Student: How does a minibinder hold on to a site where greasy side chains lie among arginines and lysines? The target is small ribosomal subunit protein uS9 from Borreliella afzelii.

Target sequence: MKKSNFSNVNLSMGTGRRKSSVARVYIREGSGNIKVNNRDFDSYIQLENLRTMALSPLVLTNTLGKYDLYINVYGGGISGQSGAIRHGISRALFELDESNKMILRSNGFLTRDSRKVERKKFGQKKARKSFQFSKR

Starting design, 94 residues: QNYLMDEEAYENLAKSMEALSETTPPEMVAMVGVQLFLMAANPEEEDPSLEQFDAILDRFYRYQAENGVEDSSESVAEGLIEFVEELEEESAQQ

The two are predicted to dock like this:
Amino acid sequence: MKKSNFSNVNLSMGTGRRKSSVARVYIREGSGNIKVNNRDFDSYIQLENLRTMALSPLVLTNTLGKYDLYINVYGGGISGQSGAIRHGISRALFELDESNKMILRSNGFLTRDSRKVERKKFGQKKARKSFQFSKR
Amino acid sequence: QNYLMDEEAYENLAKSMEALSETTPPEMVAMVGVQLFLMAANPEEEDPSLEQFDAILDRFYRYQAENGVEDSSESVAEGLIEFVEELEEESAQQ
């Protein structure tokens, strides 16, 4: 069944984990509604800074407000669940569009818990050019 | 507090801030940018705590006020890069 399920079709999904928290994230066509355990996102995660941390993959990929998200999360406390949600959103966004891969991976959003990051620094500073941002 | 980033982490942060400057309102650029910085500076630690996030965000807001950073996404992104470079210098001086 294809046409009658358009509004309920999962475009992608991702599972996120943080400590003992697990989140399953489903992305659907929509206008930015986010549900967590059948509750509104703002009602579920009441701390603004924690909400911003959980939603940062959507902000970074410029997809905030473009999809509906349905999230089932369990285990751990609210901080761990927020991290699991962030990780699950990141994996769902990667599955949705592989062009998101570089920005998500380079900022550590696709790894569960960073353990060893390849070290290239030599303990000394070198001159850095100011990064000029393009404008139009 | 150690705010030193290796060169790859710094380059990734700068590219991410450029992307945010093109798509994201200034307040969100600041909040997401601080999170990305803390993750880049502490790649072997767990995600930043709310206390770390709040503290650095407050310092950046003071930096903006003291340095006249305009309330535009581009100015905030450029200002954040300058701010993190100052934090790196502080860490290097011990």

Tutor: It has to cover nonpolar surface, across both helices and loops, without leaving buried charges unpaired. Every structure and outcome here is a computed prediction, with no assay behind it. Each design is made from the best so far, the baseline, and compared with it.

Student: What happens with S16H, in helix 1?

Tutor: Predicted affinity falls sharply. The binder's Ser16 hydrogen bonds to target Asn107, whereas the histidine design cannot be placed reliably on the target. The ring may be too bulky here, though there are no new contacts to check that against. Serine stays.

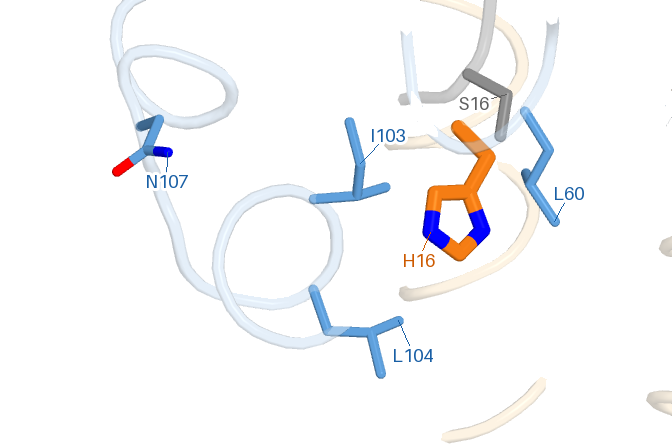
S16H near target Leu60, Ile103 and Asn107, with the old side chain gray, the new one orange and target residues blue. These views use one predicted model apiece and draw its polar contacts as dashes; the text counts only contacts that most of the models share.

Student: And E78F, in helix 4?

Tutor: Predicted affinity is about the same, so the baseline stands. Glutamate and phenylalanine both rest against target Phe133. Offering that ring an aromatic partner brings no evident benefit.

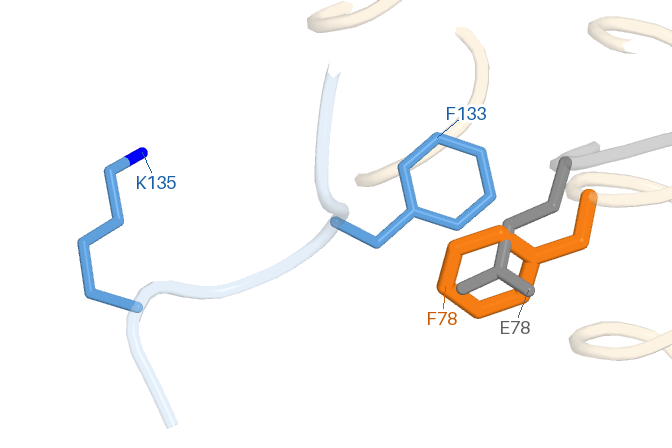
E78F beside target Phe133 and Lys135.

Student: What about Q35F, in helix 2?

Tutor: This design is predicted to bind far more tightly, and it becomes the baseline. The binder's Gln35 touches target Met53 and hydrogen bonds to Ser56 and Arg86. Phenylalanine gives up those bonds but lies against all three residues and reaches target Phe109 too. A broad nonpolar ring probably fills this spot better than an amide, whose hydrogen bonds may do little more than replace those it makes with water.

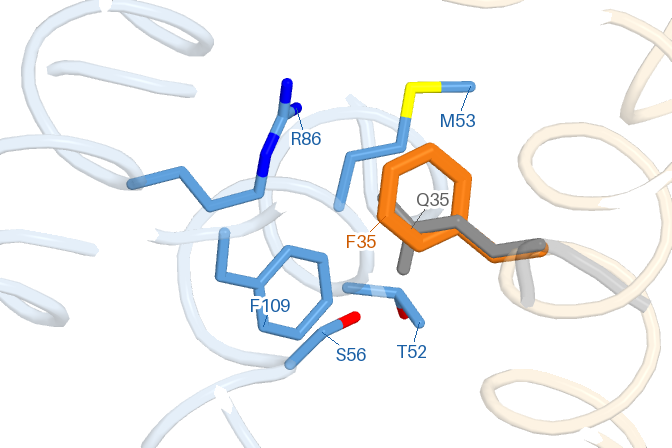
Q35F among target Met53, Ser56, Arg86 and Phe109.

Student: How does V32M, a turn away, fare?

Tutor: There is no real change in predicted affinity, and valine stays. It touches target Val59, while the longer methionine also reaches Ser56 and Leu60. However, the binder shifts and its Ala14 leaves target Phe131, so gains and losses may cancel.

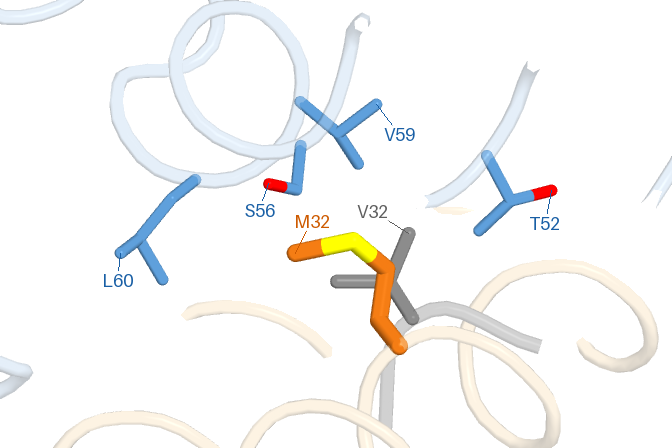
V32M with target Ser56, Val59 and Leu60.

Student: What does L50W do in helix 3?

Tutor: The design is predicted to bind worse and is set aside. The binder's leucine sits against target Asn49 and the target's own Leu50. Tryptophan keeps both, adds target Leu47 and Ser79, and makes a backbone hydrogen bond to Asn49. These added contacts do not explain the loss.

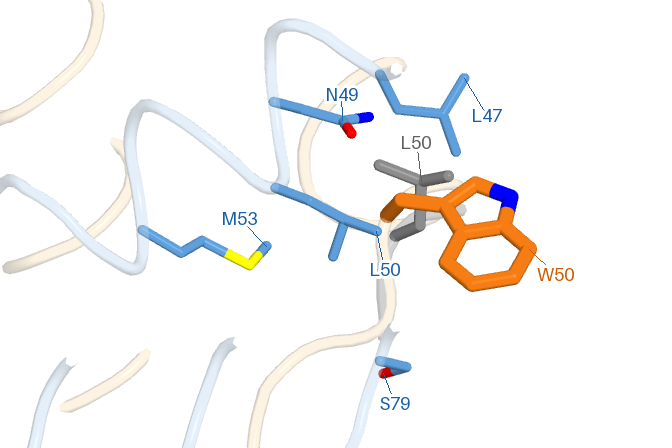
L50W among target Leu47, Asn49, Leu50 and Ser79.

Student: Suppose helix 1 takes A14T/S16Q together?

Tutor: Predicted affinity falls, and neither is kept. The binder's Ala14 lies against target Phe131, but threonine only grazes Phe133. Glutamine trades serine's bond to target Asn107 for contact with Leu60 and hydrogen bonds to Ser106 and the Ile103 backbone. This helix face may prefer small side chains, but either substitution could be responsible.

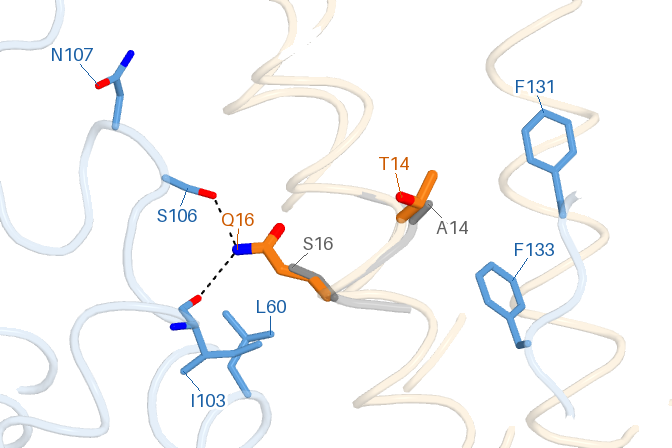
A14T/S16Q with target Leu60, Ile103, Ser106, Asn107, Phe131 and Phe133.

Student: And the combination S16D/E18I/M31H?

Tutor: It is predicted to bind much more weakly, so the baseline holds. There, binder Ser16 bonds to target Asn107, Glu18 touches target Phe133, and Met31 in helix 2 meets target Glu48 and Thr52. The new design has no trustworthy placement. Losing Ser16 again is suspicious, but three simultaneous changes prevent a verdict.

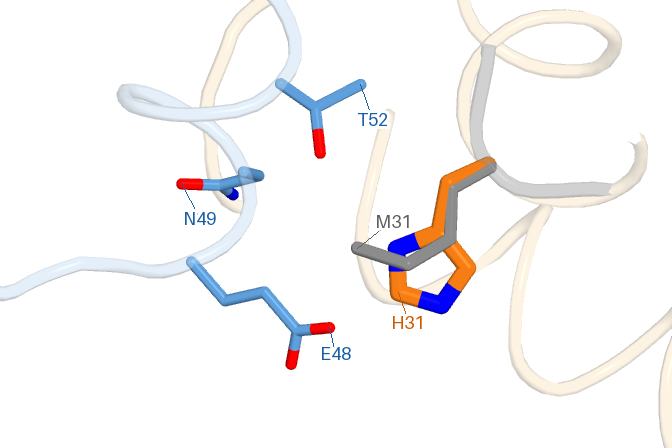
M31H near target Glu48, Asn49 and Thr52.

Student: What comes of shortening a side chain in helix 1 with E7D?

Tutor: Predicted affinity holds steady, and glutamate remains. It touches target Lys126 and hydrogen bonds to its backbone, while aspartate does the same with Lys125. Binder Glu88 loses a salt bridge to target Arg128, but new backbone bonds form near the binder's amino terminus, suggesting that this region has several comparable arrangements.

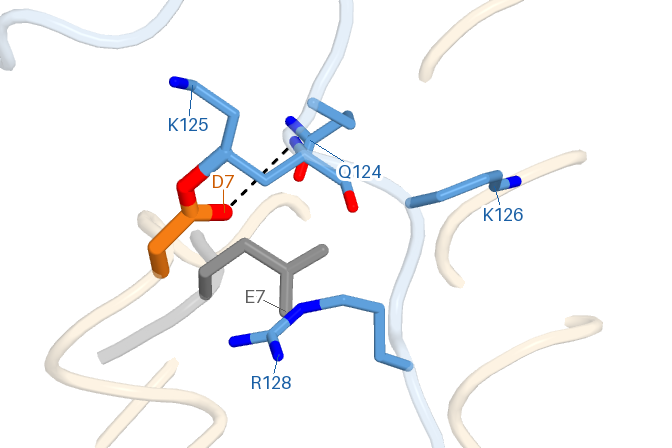
E7D beside target Lys125, Lys126 and Arg128.

Student: How about V32N/N42D/P43Q?

Tutor: Predicted affinity falls steeply, and all three are dropped. In the baseline, binder Val32 covers target Val59, while loop residues Asn42 and Pro43 only skim the target around Arg115. No dependable complex emerges for the new design. A polar amide facing Val59 could be costly, as could loosening the loop by removing proline.

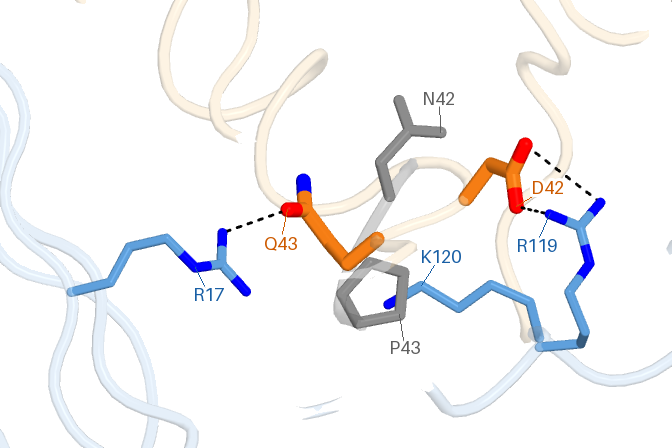
N42D/P43Q near target Arg17, Arg119 and Lys120, with the old binder laid onto the new pose.

Student: What does N12Q, in helix 1, give?

Tutor: A design predicted to bind more weakly, so asparagine stays. Both amides touch target Ser106, but the binder moves, and its Ala14 and Glu78 lose target Phe131 and Phe133 respectively. The cost of one extra methylene may therefore be paid elsewhere in the interface.

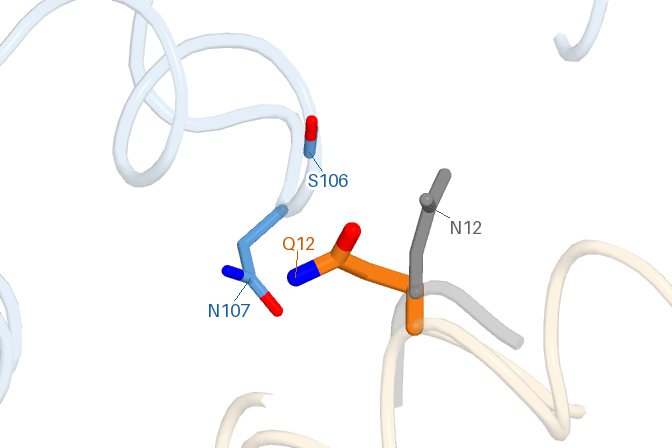
N12Q beside target Ser106 and Asn107.

Student: And E44D, in the loop after helix 2?

Tutor: It is predicted to bind about as well as the baseline, which stands. Glutamate lies against target Arg119, whereas aspartate makes a backbone hydrogen bond to Arg115. Either acid seems acceptable beside this basic loop.

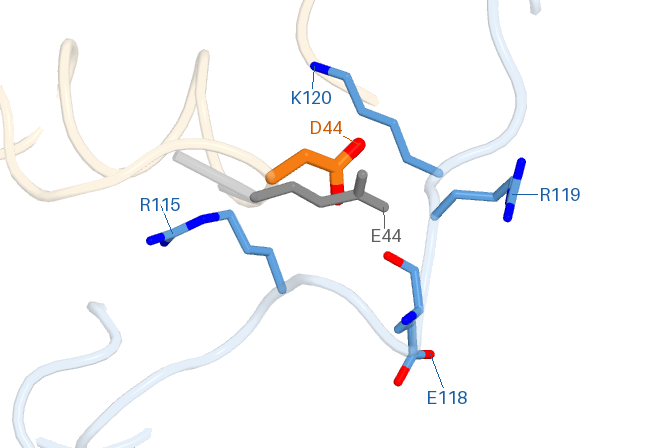
E44D with target Arg115, Arg119 and Lys120.

Student: Back in helix 2, what about F35L?

Tutor: The leucine version is predicted to bind worse. Of phenylalanine's target partners, Met53, Ser56, Arg86 and Phe109, it retains only Met53. Being nonpolar is apparently not enough, and the ring's reach and flat face seem to matter. The binder keeps Phe35.

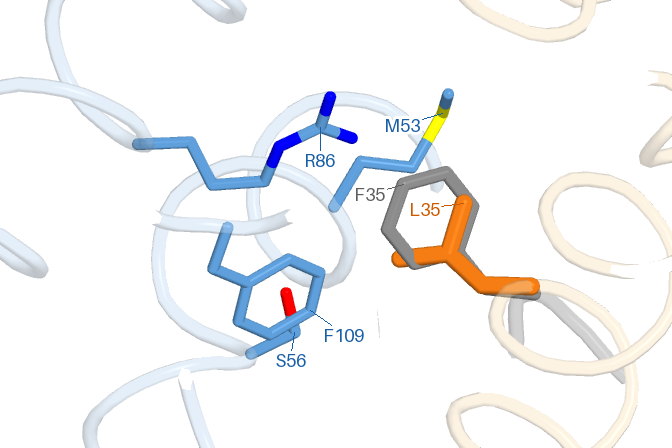
F35L among target Met53, Ser56, Arg86 and Phe109.

Student: How does A19K, in helix 1, turn out?

Tutor: Predicted affinity rises, making this the new baseline. Alanine scarcely reaches target Ile103, while lysine lies against both Ile103 and Thr61. It forms no salt bridge, so the benefit plausibly comes from its long hydrocarbon stem, which can cover surface while the charged tip stays in water.

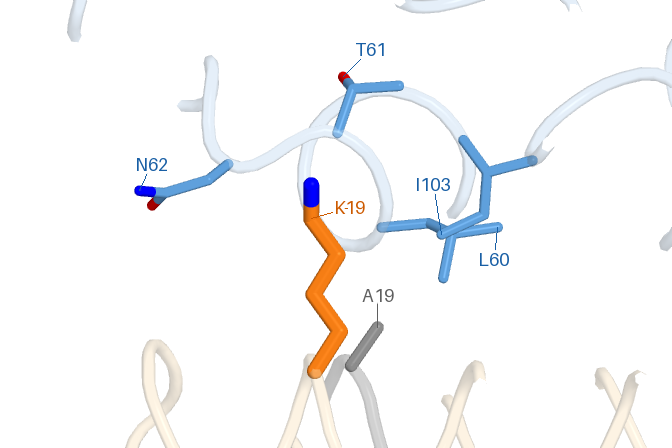
A19K near target Thr61 and Ile103.

Student: What follows from L4E/Y10F/E78K?

Tutor: The design is predicted to bind slightly better, and all three carry forward. In the binder's opening loop, Leu4 has no lasting partner, while Glu4 makes a backbone hydrogen bond to target Lys121. In helix 1, Phe10 keeps tyrosine's contact with target Arg128 but loses Phe131. Binder Lys78 touches target Phe133, as glutamate does. The small gain cannot be assigned to any one substitution.

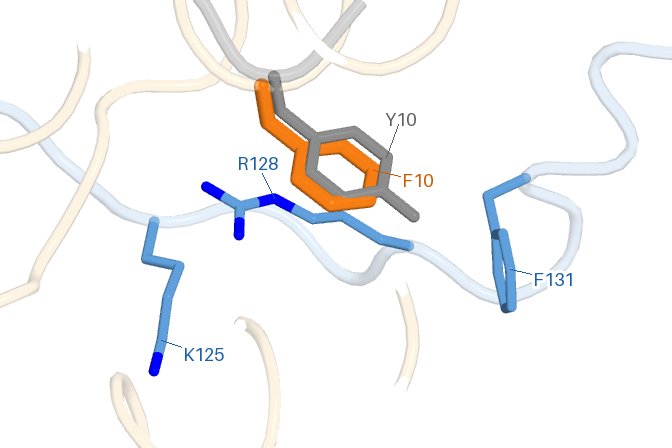
Y10F with target Lys125, Arg128 and Phe131.

Student: And E18K/T24P?

Tutor: Predicted affinity probably falls, and the pair is left behind. Binder Glu18 rests on target Phe133, but lysine finds no consistent partner. In the loop after helix 1, proline touches target Val59 as threonine does. The binder also shifts, separating its Met39 from target Phe109. Those losses may matter, though either substitution could cause the movement.

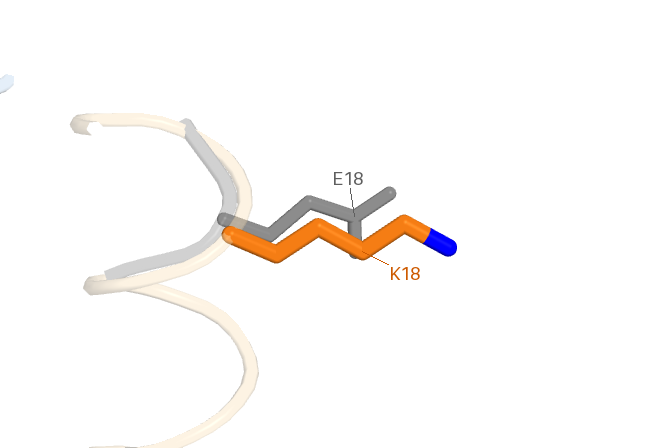
E18K with the old binder laid onto the new pose and no target residue close enough to be drawn.

Student: What about N2S, near the amino terminus?

Tutor: Predicted affinity is essentially unchanged, and the baseline stays. Asparagine merely brushes target Phe122 and serine has no regular contact, so this position seems to contribute little.

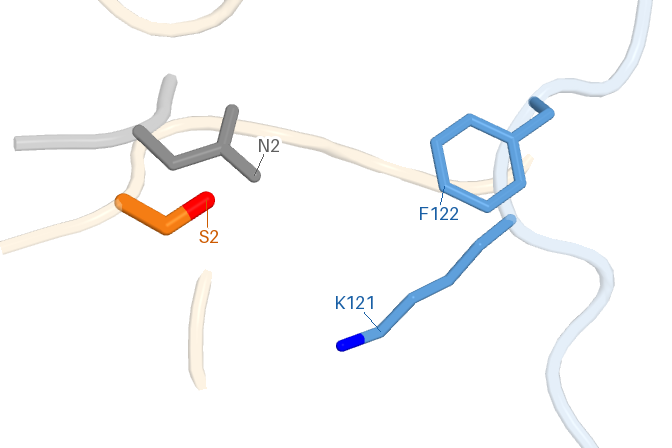
N2S near target Lys121 and Phe122.

Student: How does E22K/M31K compare?

Tutor: It is predicted to bind more tightly and takes over as the baseline. Binder position 22, in helix 1, has no stable target contact with either side chain. At position 31, lysine preserves methionine's contact with target Thr52 and adds a salt bridge to target Glu48, which also lies near the binder's like-charged Glu27. That pairing is a plausible explanation, although M31K is not tested alone.

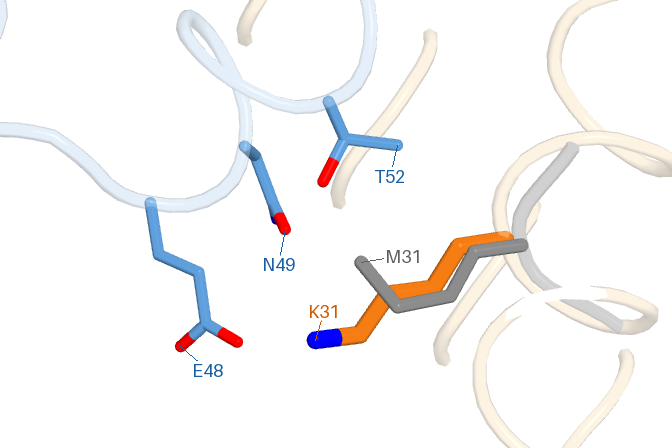
M31K beside target Glu48, Asn49 and Thr52.

Student: What happens with D6L/E88K?

Tutor: Predicted affinity stays about level, so neither is adopted. In the binder's opening loop, Asp6 touches target Phe122, while leucine meets Arg128. In helix 4, Glu88 has salt bridges to target Lys125 and Arg128, while lysine lies against Phe131. The binder shifts, and new contacts at its amino terminus may offset the lost bridges.

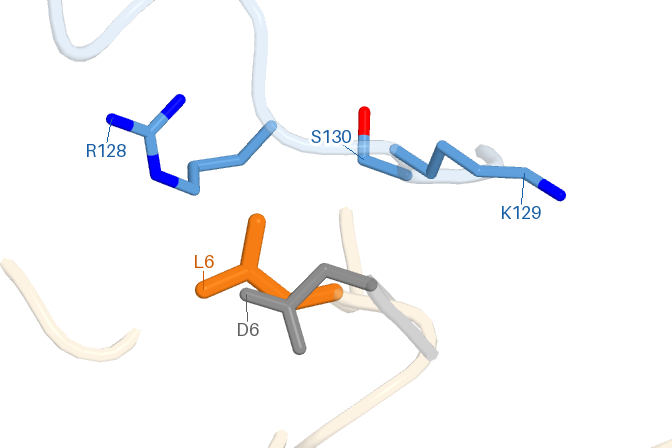
D6L near target Arg128, Lys129 and Ser130, with the old binder laid onto the new pose.

Student: Which design is best overall?

Tutor: The one carrying L4E/Y10F/A19K/E22K/M31K/Q35F/E78K. It is predicted to bind far better than the starting design, and its interface is modelled with confidence.

Final sequence: QNYEMDEEAFENLAKSMEKLSKTTPPEMVAKVGVFLFLMAANPEEEDPSLEQFDAILDRFYRYQAENGVEDSSESVAKGLIEFVEELEEESAQQ

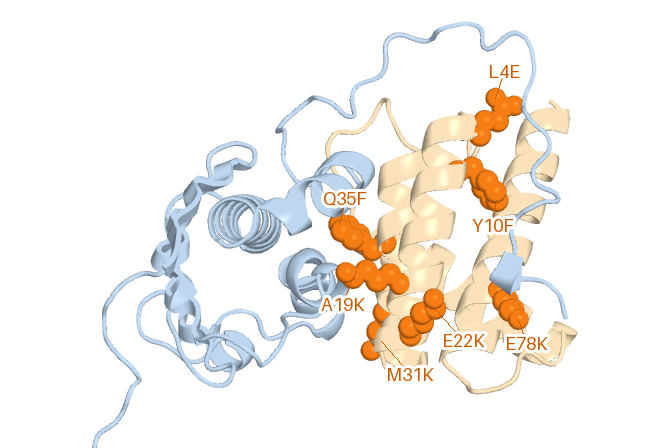
The whole final complex, with the target pale blue, the binder pale orange and side chains that differ from the start as orange spheres.

Student: So what does this target want from a binder?

Tutor: Most clearly, the predictions favor an aromatic ring at binder position 35, spanning target Met53, Ser56, Arg86 and Phe109. Nearby, the binder's nonpolar Leu20, Met28, Val32 and Leu36 cover target Val59 and Leu60. The predictions also favor a long side chain such as lysine at 19, reaching target Thr61 and Ile103, and less certainly a positive charge at 31, facing target Glu48. Binder acids meet the basic regions: Asp47 pairs with target Arg18, Arg86 and Arg115, and the seemingly more dispensable Glu88 with target Lys125 and Arg128.

On the binder, they favor keeping the small Ser16, bonded to target Asn107, and avoiding glutamine at 12, tryptophan at 50, and leucine or glutamine at 35. A polar residue at 32 is suspect too, though only from a combined change. Extra contacts alone do not ensure higher predicted affinity, especially when the binder shifts and gives up others.